# Fitting an antibody to a Wizardvirus helix-turn-helix protein

How does an antibody hold a surface where greasy methionine, valine and tryptophan side chains lie among charged groups and exposed backbone? Burying the greasy parts is favourable, but polar groups stripped of water need new partners. That is the problem posed by this target, a helix-turn-helix DNA binding domain protein from Wizardvirus.

Target sequence: MTAVKASDVMDLPEVATAVGWTIQSARVMYSRSRWNRDAGTPGRADLPPPLRTVSGRYPIWARADIEAWMTRRTKRSEHQPHE

Starting antibody Fv: VH: EVQLVESGGGLVQPGGSLRLSCAASGFFLLFQTTNWVRQAPGKGLEWVGEIRSKLRGGTTHYAESVKGRFTISRDDSKNSLYLQMNSLKTEDTAVYYCARDYPSLPGDPGVEMEKPPWGQGTTVTVSS VL: DIVMTQTPLSLSVTPGQPASISCKSSQSLLSSDGDTLLNWVLQKPGQSPQRLIYEVSNRYSGVPDRFSGSGSGTDFTLKISRVEAEDVGVYYCMQSLKLRTFGQGTKLEIK

Predicted structure:
């Protein structure tokens, strides 16, 4: 078993880069996702809960959670490479 | 900084082989569909093939003009993409680019998308 | 295979004047999700290609609003409301419904 590496987690800039968002858009989406979760009304498109928030401000996600989130969001047409 | 850098181009005789590399930095290729696109001298852009993200099975697809001769692969440990070109023809002479793609994501009104990155290209010349 | 046909192949425009580029596909680019997968790409002289527009009309970050895309089904148009010197280059449409196919390109020059 290898130790957990930095590549096993993602910060918000890395999430933005993975989905092609500007960082400004990623911040808005994170704030909305957090607000919806705190209100008990999570949206289908919202970012998943982070593993933790470093220094109370900087969310860190498990890479696997972001991968699952991206898979859930990918449109059906992109899952069908032909026809 | 998000970057793609191609290398491995050169001069090769018809029937020969060459392997191109595309190194990614600032993001992980494993999570991205990445394309090879080429441009013959004085000509337009031609899509060569893709390797899909691991999330979508890591499958490869090719243009008919290269199918059976070219193979795309990905090395996660080096965050690099490869184009193996066999049985090269003079019409394969081109600048070869690697280019990242993004998945289409529903329900994102007001989200601003960054331009997907392209490499600077590497030149392949196939001639006697 | 989806064939993409651009007209004109060359365009010479006075600075400040509009430009219009047509792209036609051999079959509809409408996906099962309801999106139309038509893209525009620009290659400036001596540079790598760059994406301008996705899904017919959506500009990527940093693309000026003088660029606009429109169309549906098989007929698409890229318009530049006021051409500037920095707009010179070759413009390609590209379908992404079934793999990818580029049009032949339209070379935009300033006269």
């Amino acid at each position: 078993m290898t130790a957990v590496k930095a590549s096993d987690v993602m910060d918000l800039p890395e999430v933005a880069t993975a989905v092609g968002w500007t960082i400004q858009s990623a911040r808005v989406m994170y704030s909305r996702s957090r607000w919806n979760r705190d209100a008990g009304t999570p949206g289908r498109a919202d970012l998943p809960p982070p593993l933790r928030t470093v220094s109370g401000r900087y969310p860190i996600w498990a890479r696997a959670d972001i991968e699952a989130w991206m898979t859930r969001r990918t449109k059906r047409s992109e899952h069908q490479p032909h026809e | 900084e998000v970057q793609l850098v191609e290398s491995g181009g050169g001069l090769v005789q018809p029937g020969g082989s060459l392997r191109l590399s595309c190194a990614a930095s600032g993001f992980f290729l494993l999570f991205q569909t990445t394309n090879w696109v080429r441009q013959a001298p004085g000509k337009g852009l031609e899509w060569v093939g893709e390797i899909r993200s691991k999330l979508r099975g890591g499958t490869t697809h090719y243009a008919e003009s290269v199918k059976g001769r070219f193979t795309i692969s990905r090395d996660d440990s080096k965050n690099s993409l490869y184009l193996q070109m066999n049985s090269l023809k003079t019409e394969d002479t081109a600048v070869y680019y690697c280019a990242r793609d993004y998945p289409s994501l529903p329900g994102d009104p007001g989200v601003e998308m960054e331009k997907p990155p392209w490499g600077q290209g590497t030149t392949v010349t196939v001639s006697s | 295979d989806i064939v993409m046909t651009q007209t004109p192949l060359s365009l010479s425009v006075t600075p400040g004047q509009p430009a219009s580029i047509s792209c036609k596909s051999s079959q509809s680019l409408l996906s099962s999700d309801g999106d139309t997968l038509l893209n525009w790409v620009l290659q400036k002289p001596g540079q790598s290609p760059q994406r301008l527009i996705y899904e017919v009309s959506n500009r990527y970050s940093g693309v000026p609003d003088r660029f606009s895309g429109s169309g549906s089904g098989t007929d698409f148009t890229l318009k530049i409301s006021r051409v500037e010197a920095e707009d010179v280059g070759v413009y390609y449409c590209m379908q992404s419904l079934k793999l990818r196919t580029f049009g032949q390109g339209t070379k935009l020059e300033i006269k």

All structures and changes in binding here are computed, not measured. H: and L: mark the binder's heavy and light chains, and unprefixed residues belong to the target. Numbering is sequential along each chain. Each mutant is built on the baseline, the best design so far.

1. In CDR-H1, H:Gln32 hydrogen-bonds to the Ala18 backbone, while in CDR-H3 the backbone of H:Ser104 bonds to Lys75 and Glu78. Would phenylalanine in place of H:Gln32, with lysine in place of H:Ser104, make binding weaker or stronger? Weaker, by prediction, so the baseline stays. Lysine keeps those backbone bonds and reaches Ser77, but phenylalanine merely rests against Ala18, and H:Arg100 loses its bond to Thr17. Leaving that target backbone unpaired may be the cost.

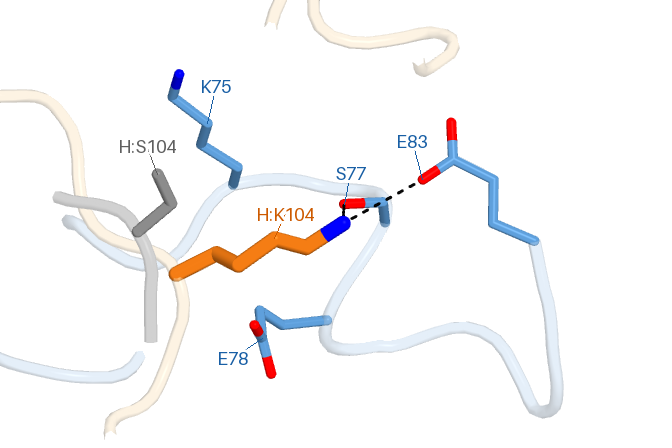
Lysine (orange, new) in place of H:Ser104 (gray, old), with target residues Lys75, Ser77 and Glu78 in blue. Each close-up shows one of several predicted models, with close polar atoms joined by dashes; the discussion ignores those that don't recur across predictions.

2. H:Gln32 bonds to Ala18, H:Arg52 in CDR-H2 grazes Glu78, and H:Glu114 in CDR-H3 pairs backbones with Gly20. Would glutamate in place of H:Gln32, aspartate in place of H:Arg52 and glutamine in place of H:Glu114 improve on the baseline? No, a setback is predicted. The antibody sits differently, and the Ala18 and Gly20 bonds from these positions disappear. No one mutation can be blamed.

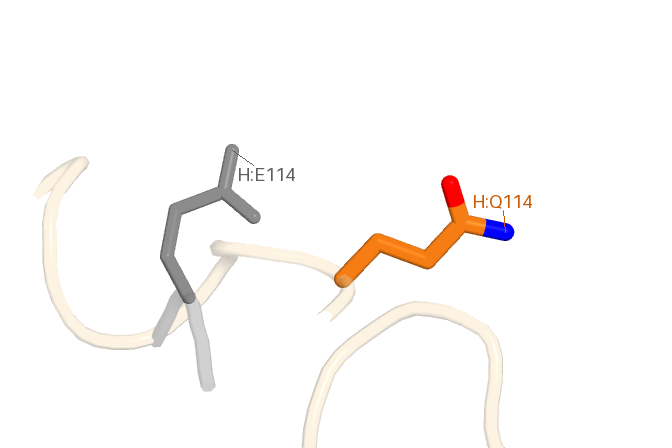
Glutamine in place of H:Glu114, with no target residue near enough to draw.

3. H:Arg56 in CDR-H2 brushes Glu78 and His79, and H:Glu114 lies against Thr22 while bonding to Gly20. Which binds more strongly, the baseline or a mutant with glycine in place of H:Arg56 and aspartate in place of H:Glu114? The baseline, by a wide predicted margin. The mutant has no reliable modelled placement, so contacts cannot explain the loss.

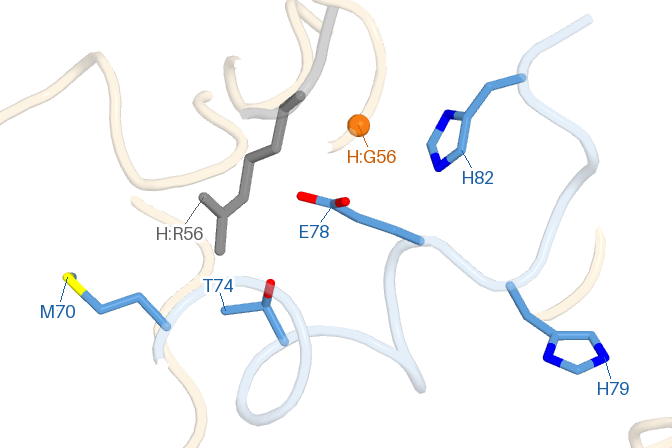
Glycine in place of H:Arg56, with Thr74, Glu78 and His79.

4. H:Val111 in CDR-H3 nestles against Trp21 and Met29, and L:Glu55 in CDR-L2 forms a salt bridge with Lys75. Could aspartate in place of H:Val111 and methionine in place of L:Glu55 tighten the hold? No, a far looser hold is expected. No dependable complex emerges. Pressing a charge onto a greasy patch is a plausible cause, though removing the salt bridge may contribute.

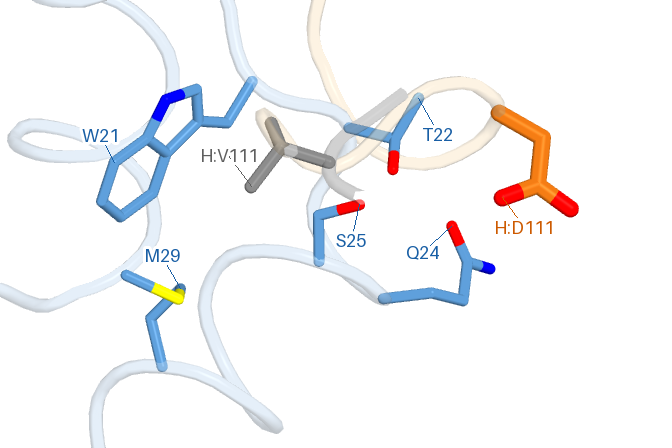
Aspartate in place of H:Val111, with Trp21, Ser25 and Met29.

5. H:Arg100 in CDR-H3 hydrogen-bonds to the Thr17 backbone, while L:Ser32 in CDR-L1 skims Ser77. Does leucine in place of each favour or disfavour binding? It strongly disfavours predicted binding. How this mutant would sit is uncertain, but leucine's side chain cannot donate arginine's hydrogen bond, which may be part of the reason.

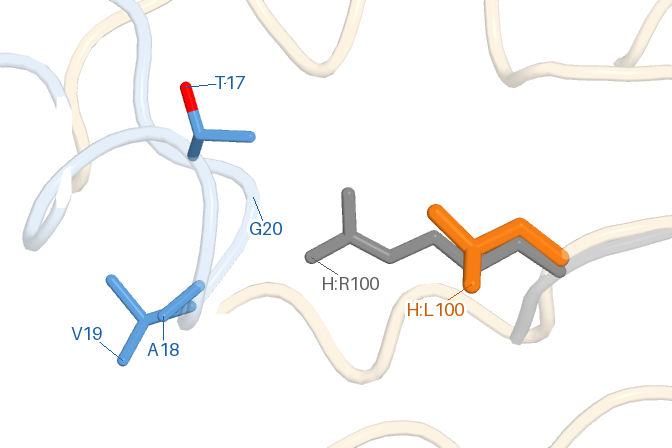
Leucine in place of H:Arg100, with Thr17, Ala18, Val19 and Gly20.

6. H:Phe31 in CDR-H1 leans on Arg63 and Glu67, and H:Gly110 in CDR-H3 just reaches Ser25. Would tyrosine in place of H:Phe31, with phenylalanine in place of H:Gly110, weaken or strengthen binding? It is predicted to strengthen it, and both mutations enter the baseline. Tyrosine hydrogen-bonds to Glu67, while the new phenylalanine only grazes Ser25. The added hydroxyl is a tempting explanation, but it is not tested alone.

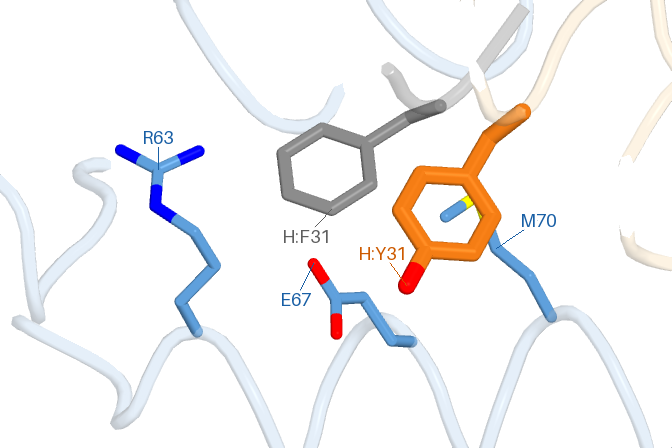
Tyrosine in place of H:Phe31, with Arg63, Glu67 and Met70.

7. Within CDR-H3, H:Ser104 pairs backbones with Lys75, as H:Glu112 does with Thr22. Would glutamine in place of H:Ser104 and histidine in place of H:Glu112 be an improvement? No, the prediction is a setback. The antibody shifts and both pairings break. H:Phe28 gains packing, but H:Arg100 loses its bonds to Thr17 and Ala18. Side chains can apparently influence whether backbones line up.

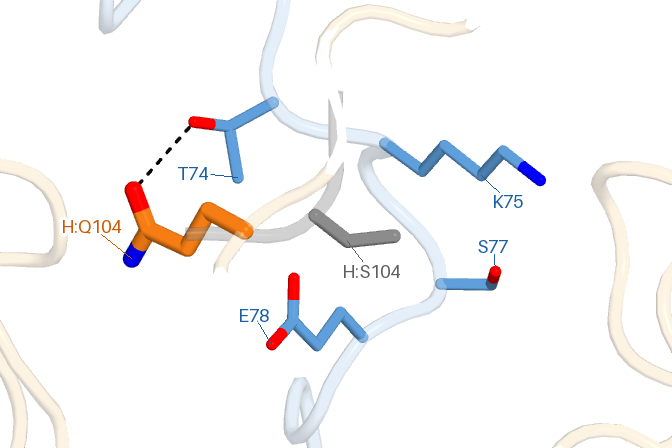
Glutamine in place of H:Ser104, with Thr74, Lys75 and Glu78.

8. H:Tyr31 bonds to Glu67, and H:Asp108 in CDR-H3 touches Met29 and forms a salt bridge with Arg32. Which binds more strongly, the baseline or a mutant with glutamine in place of both? Neither; they are predicted to be equivalent, and the baseline stays. H:Gln31 preserves the Glu67 bond, while H:Gln108 gives up the bridge. New packing by H:Arg52 and H:Pro103 may compensate.

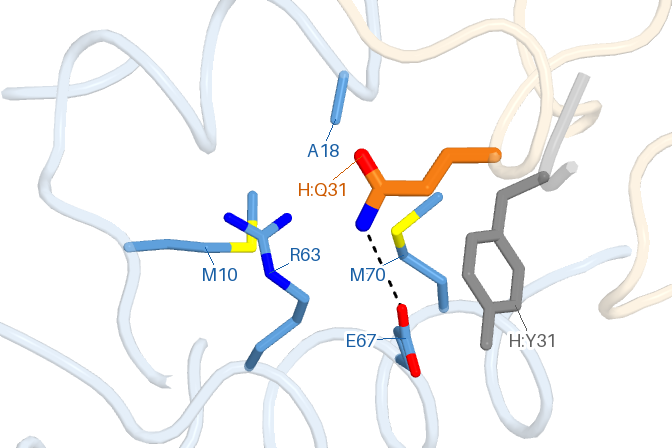
Glutamine in place of H:Tyr31, with Arg63, Glu67 and Met70.

9. L:Leu99 in CDR-L3 rests on Pro81, near the end of the target chain. Could arginine in place of L:Leu99 give a tighter hold? No, the modelled hold stays similar, and leucine is kept. Arginine makes only glancing contact with Glu83, and the exchange suggests that this edge of the interface contributes little.

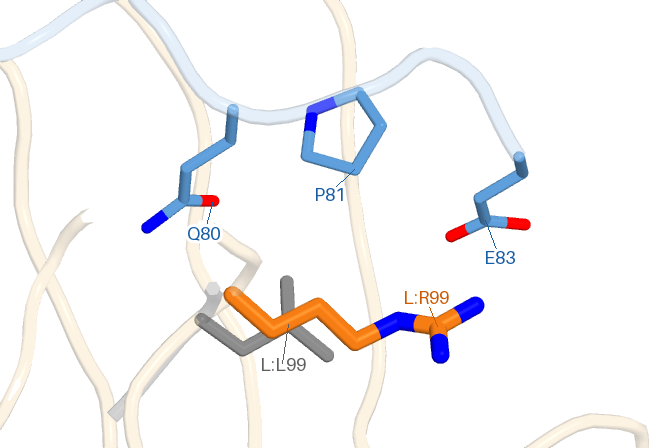
Arginine in place of L:Leu99, with Gln80, Pro81 and Glu83.

10. H:Asp108 meets Met29 and Arg32, while the backbone of H:Glu112 bonds to Thr22 and Ser25. Does glutamate in place of H:Asp108, with glutamine in place of H:Glu112, favour or disfavour binding? It favours computed binding, and both are carried forward. The Arg32 bridge and backbone bonds survive, and new contacts elsewhere include a bond from H:Tyr31 to Arg63. These conservative mutations may let the antibody settle better, though their shares cannot be separated.

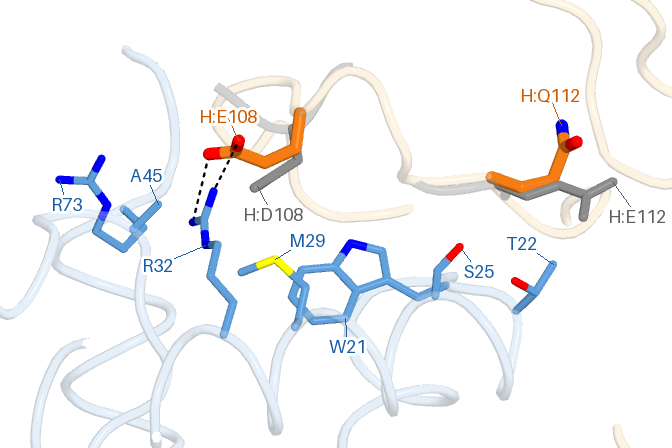
Glutamine in place of H:Glu112 and glutamate in place of H:Asp108, with Thr22, Ser25, Met29 and Arg32.

11. H:Arg52 now bonds to the His79 backbone, and L:Glu55 pairs its charge with Lys75. Would proline in place of H:Arg52 and aspartate in place of L:Glu55 make binding weaker or stronger? Probably neither; the predictions are roughly equal, so the baseline stands. Both interactions fade, as does the bridge from H:Glu108 to Arg32, while H:Arg56 moves onto Glu78 and His79. The lost contacts seem replaceable.

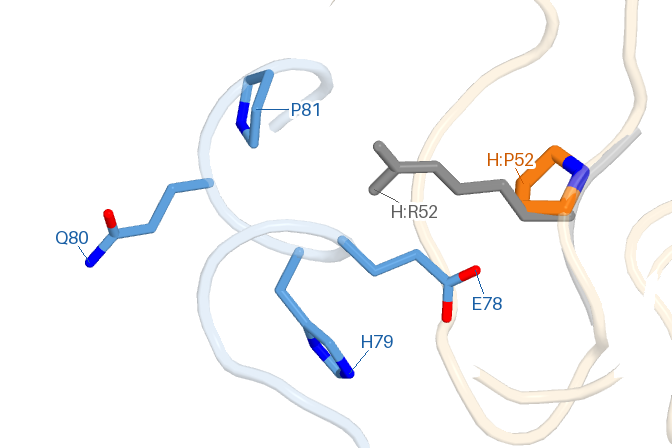
Proline in place of H:Arg52, with Glu78, His79, Gln80 and Pro81.

12. H:Pro106 in CDR-H3 sits against Arg73. Would glutamate in place of H:Pro106 improve on the baseline? Yes, an improvement is predicted, and this single mutation is kept. The new residue pairs backbones with Arg73, and neighbouring H:Leu105 gains contact with Thr74. Proline has no amide hydrogen and restricts the chain, so freeing the backbone may matter more than adding a charge.

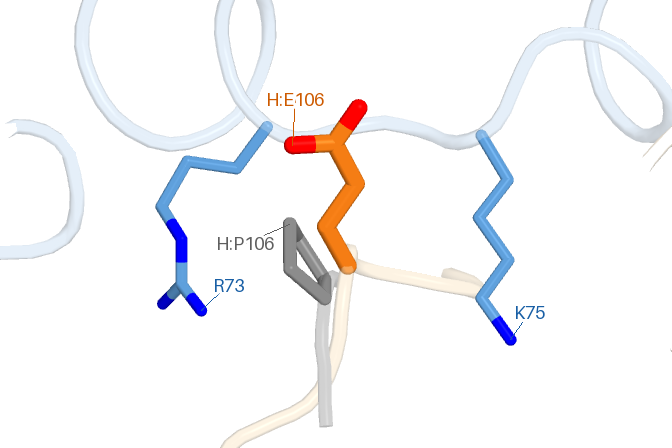
Glutamate in place of H:Pro106, with Arg73 and Lys75.

13. H:Leu55 in CDR-H2 touches Glu67 and Met70, H:Tyr102 in CDR-H3 covers Val19 and Gly20, and H:Glu114 bonds to Gly20. Which binds more strongly, the baseline or a mutant with tyrosine in place of H:Leu55, tryptophan in place of H:Tyr102 and lysine in place of H:Glu114? The baseline is predicted to be far stronger. Tryptophan keeps the old packing and tyrosine bonds to Glu67, but leaves Met70. Lysine loses the Gly20 bond and H:Arg56 releases Glu78, losses that probably outweigh the gains.

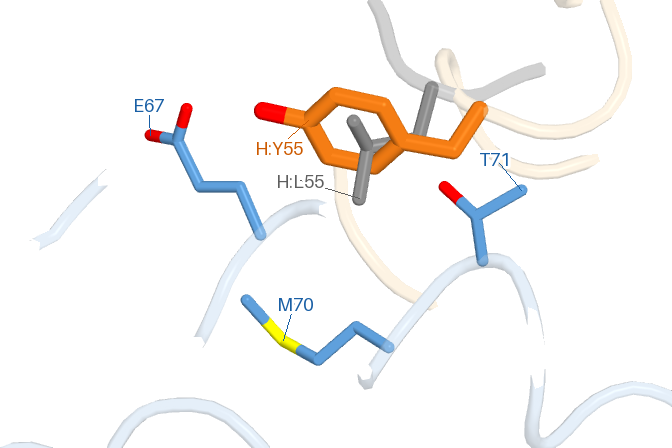
Tyrosine in place of H:Leu55, with Glu67, Met70 and Thr71.

14. H:Phe110 now lies against Val28 and Met29. Could glycine in place of H:Phe110 tighten the hold? No, the predicted hold is similar, and phenylalanine stays. Glycine makes no lasting contact and H:Glu108 leaves Met29 and Arg32, but H:Val111 takes up Met29 and the loop gains packing against Lys75. The ring appears dispensable here, perhaps because its neighbours adjust.

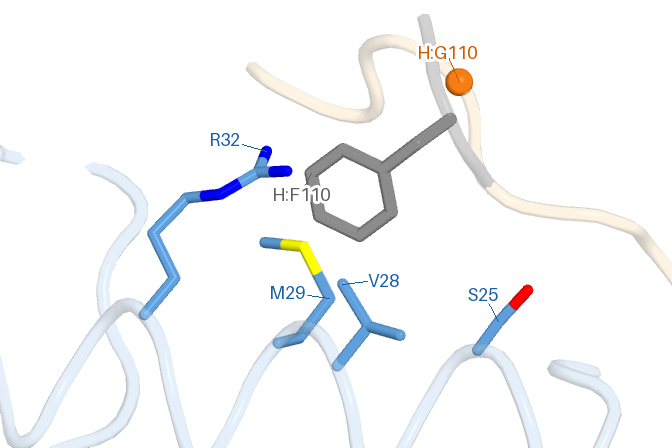
Glycine in place of H:Phe110, with Ser25, Val28, Met29 and Arg32.

15. H:Tyr31 bonds to Glu67, H:Arg56 forms a salt bridge with Glu78, and H:Pro103 in CDR-H3 touches Val19. Do phenylalanine in place of H:Tyr31, isoleucine in place of H:Arg56 and leucine in place of H:Pro103 favour or disfavour binding? Together they favour predicted binding and join the baseline. Phenylalanine settles among Met10, Ala18, Glu67 and Met70, isoleucine lies along Thr74, Glu78 and His79, and leucine makes only faint contact. H:Arg52 takes over the Glu78 bridge, while L:Glu55 loses its bridge to Lys75. Better nonpolar packing may explain the gain, with the best ring at H:31 perhaps depending on its surroundings.

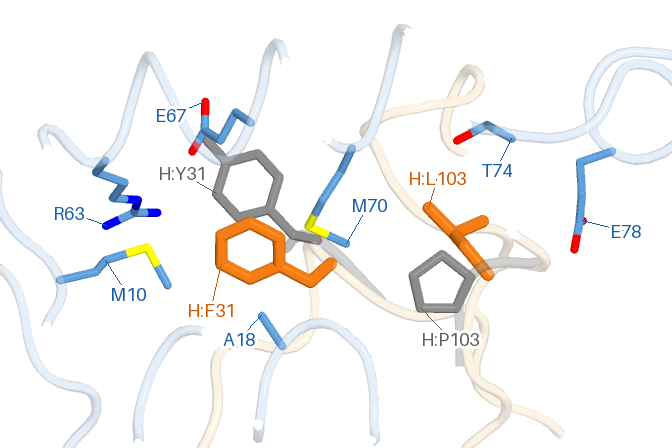
Phenylalanine in place of H:Tyr31 and leucine in place of H:Pro103, with Met10, Ala18, Glu67, Met70 and Thr74.

16. The backbone of H:Ser104 bonds to Lys75 and Glu78, while H:Val111 fits against Trp21, Ser25 and Met29. Would aspartate in place of H:Ser104 and tyrosine in place of H:Val111 make binding weaker or stronger? Far weaker, by prediction, so neither is kept. Aspartate retains the Lys75 bond but puts its negative charge beside Glu78. Tyrosine keeps only Trp21, and H:Phe31 loses its nonpolar partners. Repulsion and excess bulk may both contribute.

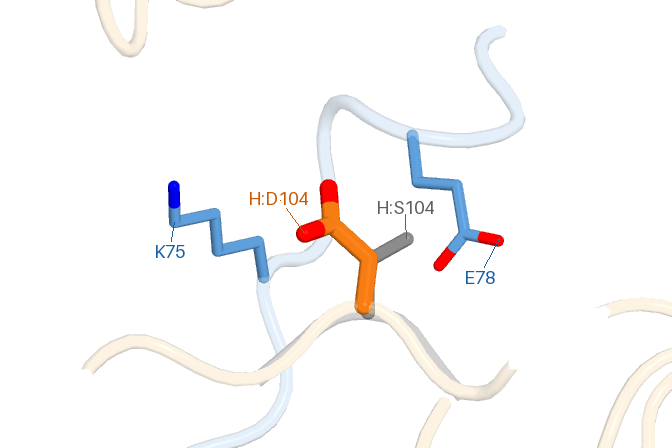
Aspartate in place of H:Ser104, with Lys75 and Glu78.

The best design is mutant 15, predicted to bind far better than the start. It carries H:Ile56, H:Leu103, H:Glu106, H:Glu108, H:Phe110 and H:Gln112, with the original H:Phe31 restored.

Final sequence: VH: EVQLVESGGGLVQPGGSLRLSCAASGFFLLFQTTNWVRQAPGKGLEWVGEIRSKLIGGTTHYAESVKGRFTISRDDSKNSLYLQMNSLKTEDTAVYYCARDYLSLEGEPFVQMEKPPWGQGTTVTVSS VL: DIVMTQTPLSLSVTPGQPASISCKSSQSLLSSDGDTLLNWVLQKPGQSPQRLIYEVSNRYSGVPDRFSGSGSGTDFTLKISRVEAEDVGVYYCMQSLKLRTFGQGTKLEIK

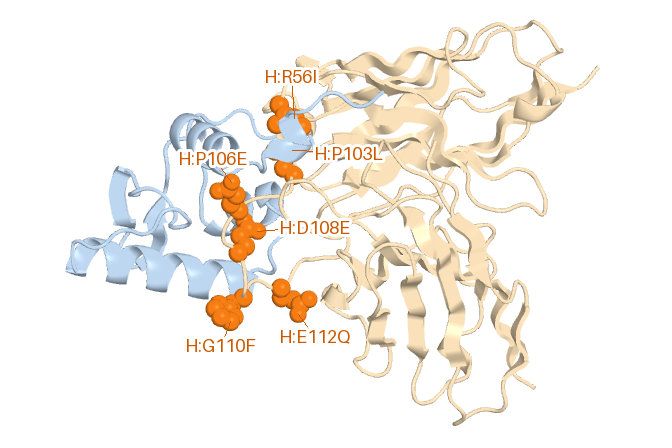
The final complex, with the target pale blue, the binder pale orange and side chains that differ from the start as orange spheres.

What, then, does this target want? The predictions favour a CDR-H3 that pairs with the target's backbone: H:Ser104 with Lys75, H:Glu106 with Arg73, H:Gln112 with Thr22 and H:Glu114 with Gly20. Glutamate in place of H:Pro106 is the one gain traced to a single mutation. The favoured designs also keep hydrogen-bond donors at H:Gln32 and H:Arg100 for the backbone of Ala18 and Thr17, and acids such as H:Glu108 and L:Asp35 facing the target's arginines and Lys75.

Around these polar contacts, the predictions favour aromatic rings at H:31 and H:102, aliphatic side chains at H:55 and H:56, and a compact valine at H:111 against Trp21 and Met29. H:110 and L:99 look tolerant. They argue against charge or bulk at H:104 and H:111, losing the donors at H:32 and H:100, and replacing H:Glu114, although each of those warnings comes from mutants carrying more than one mutation.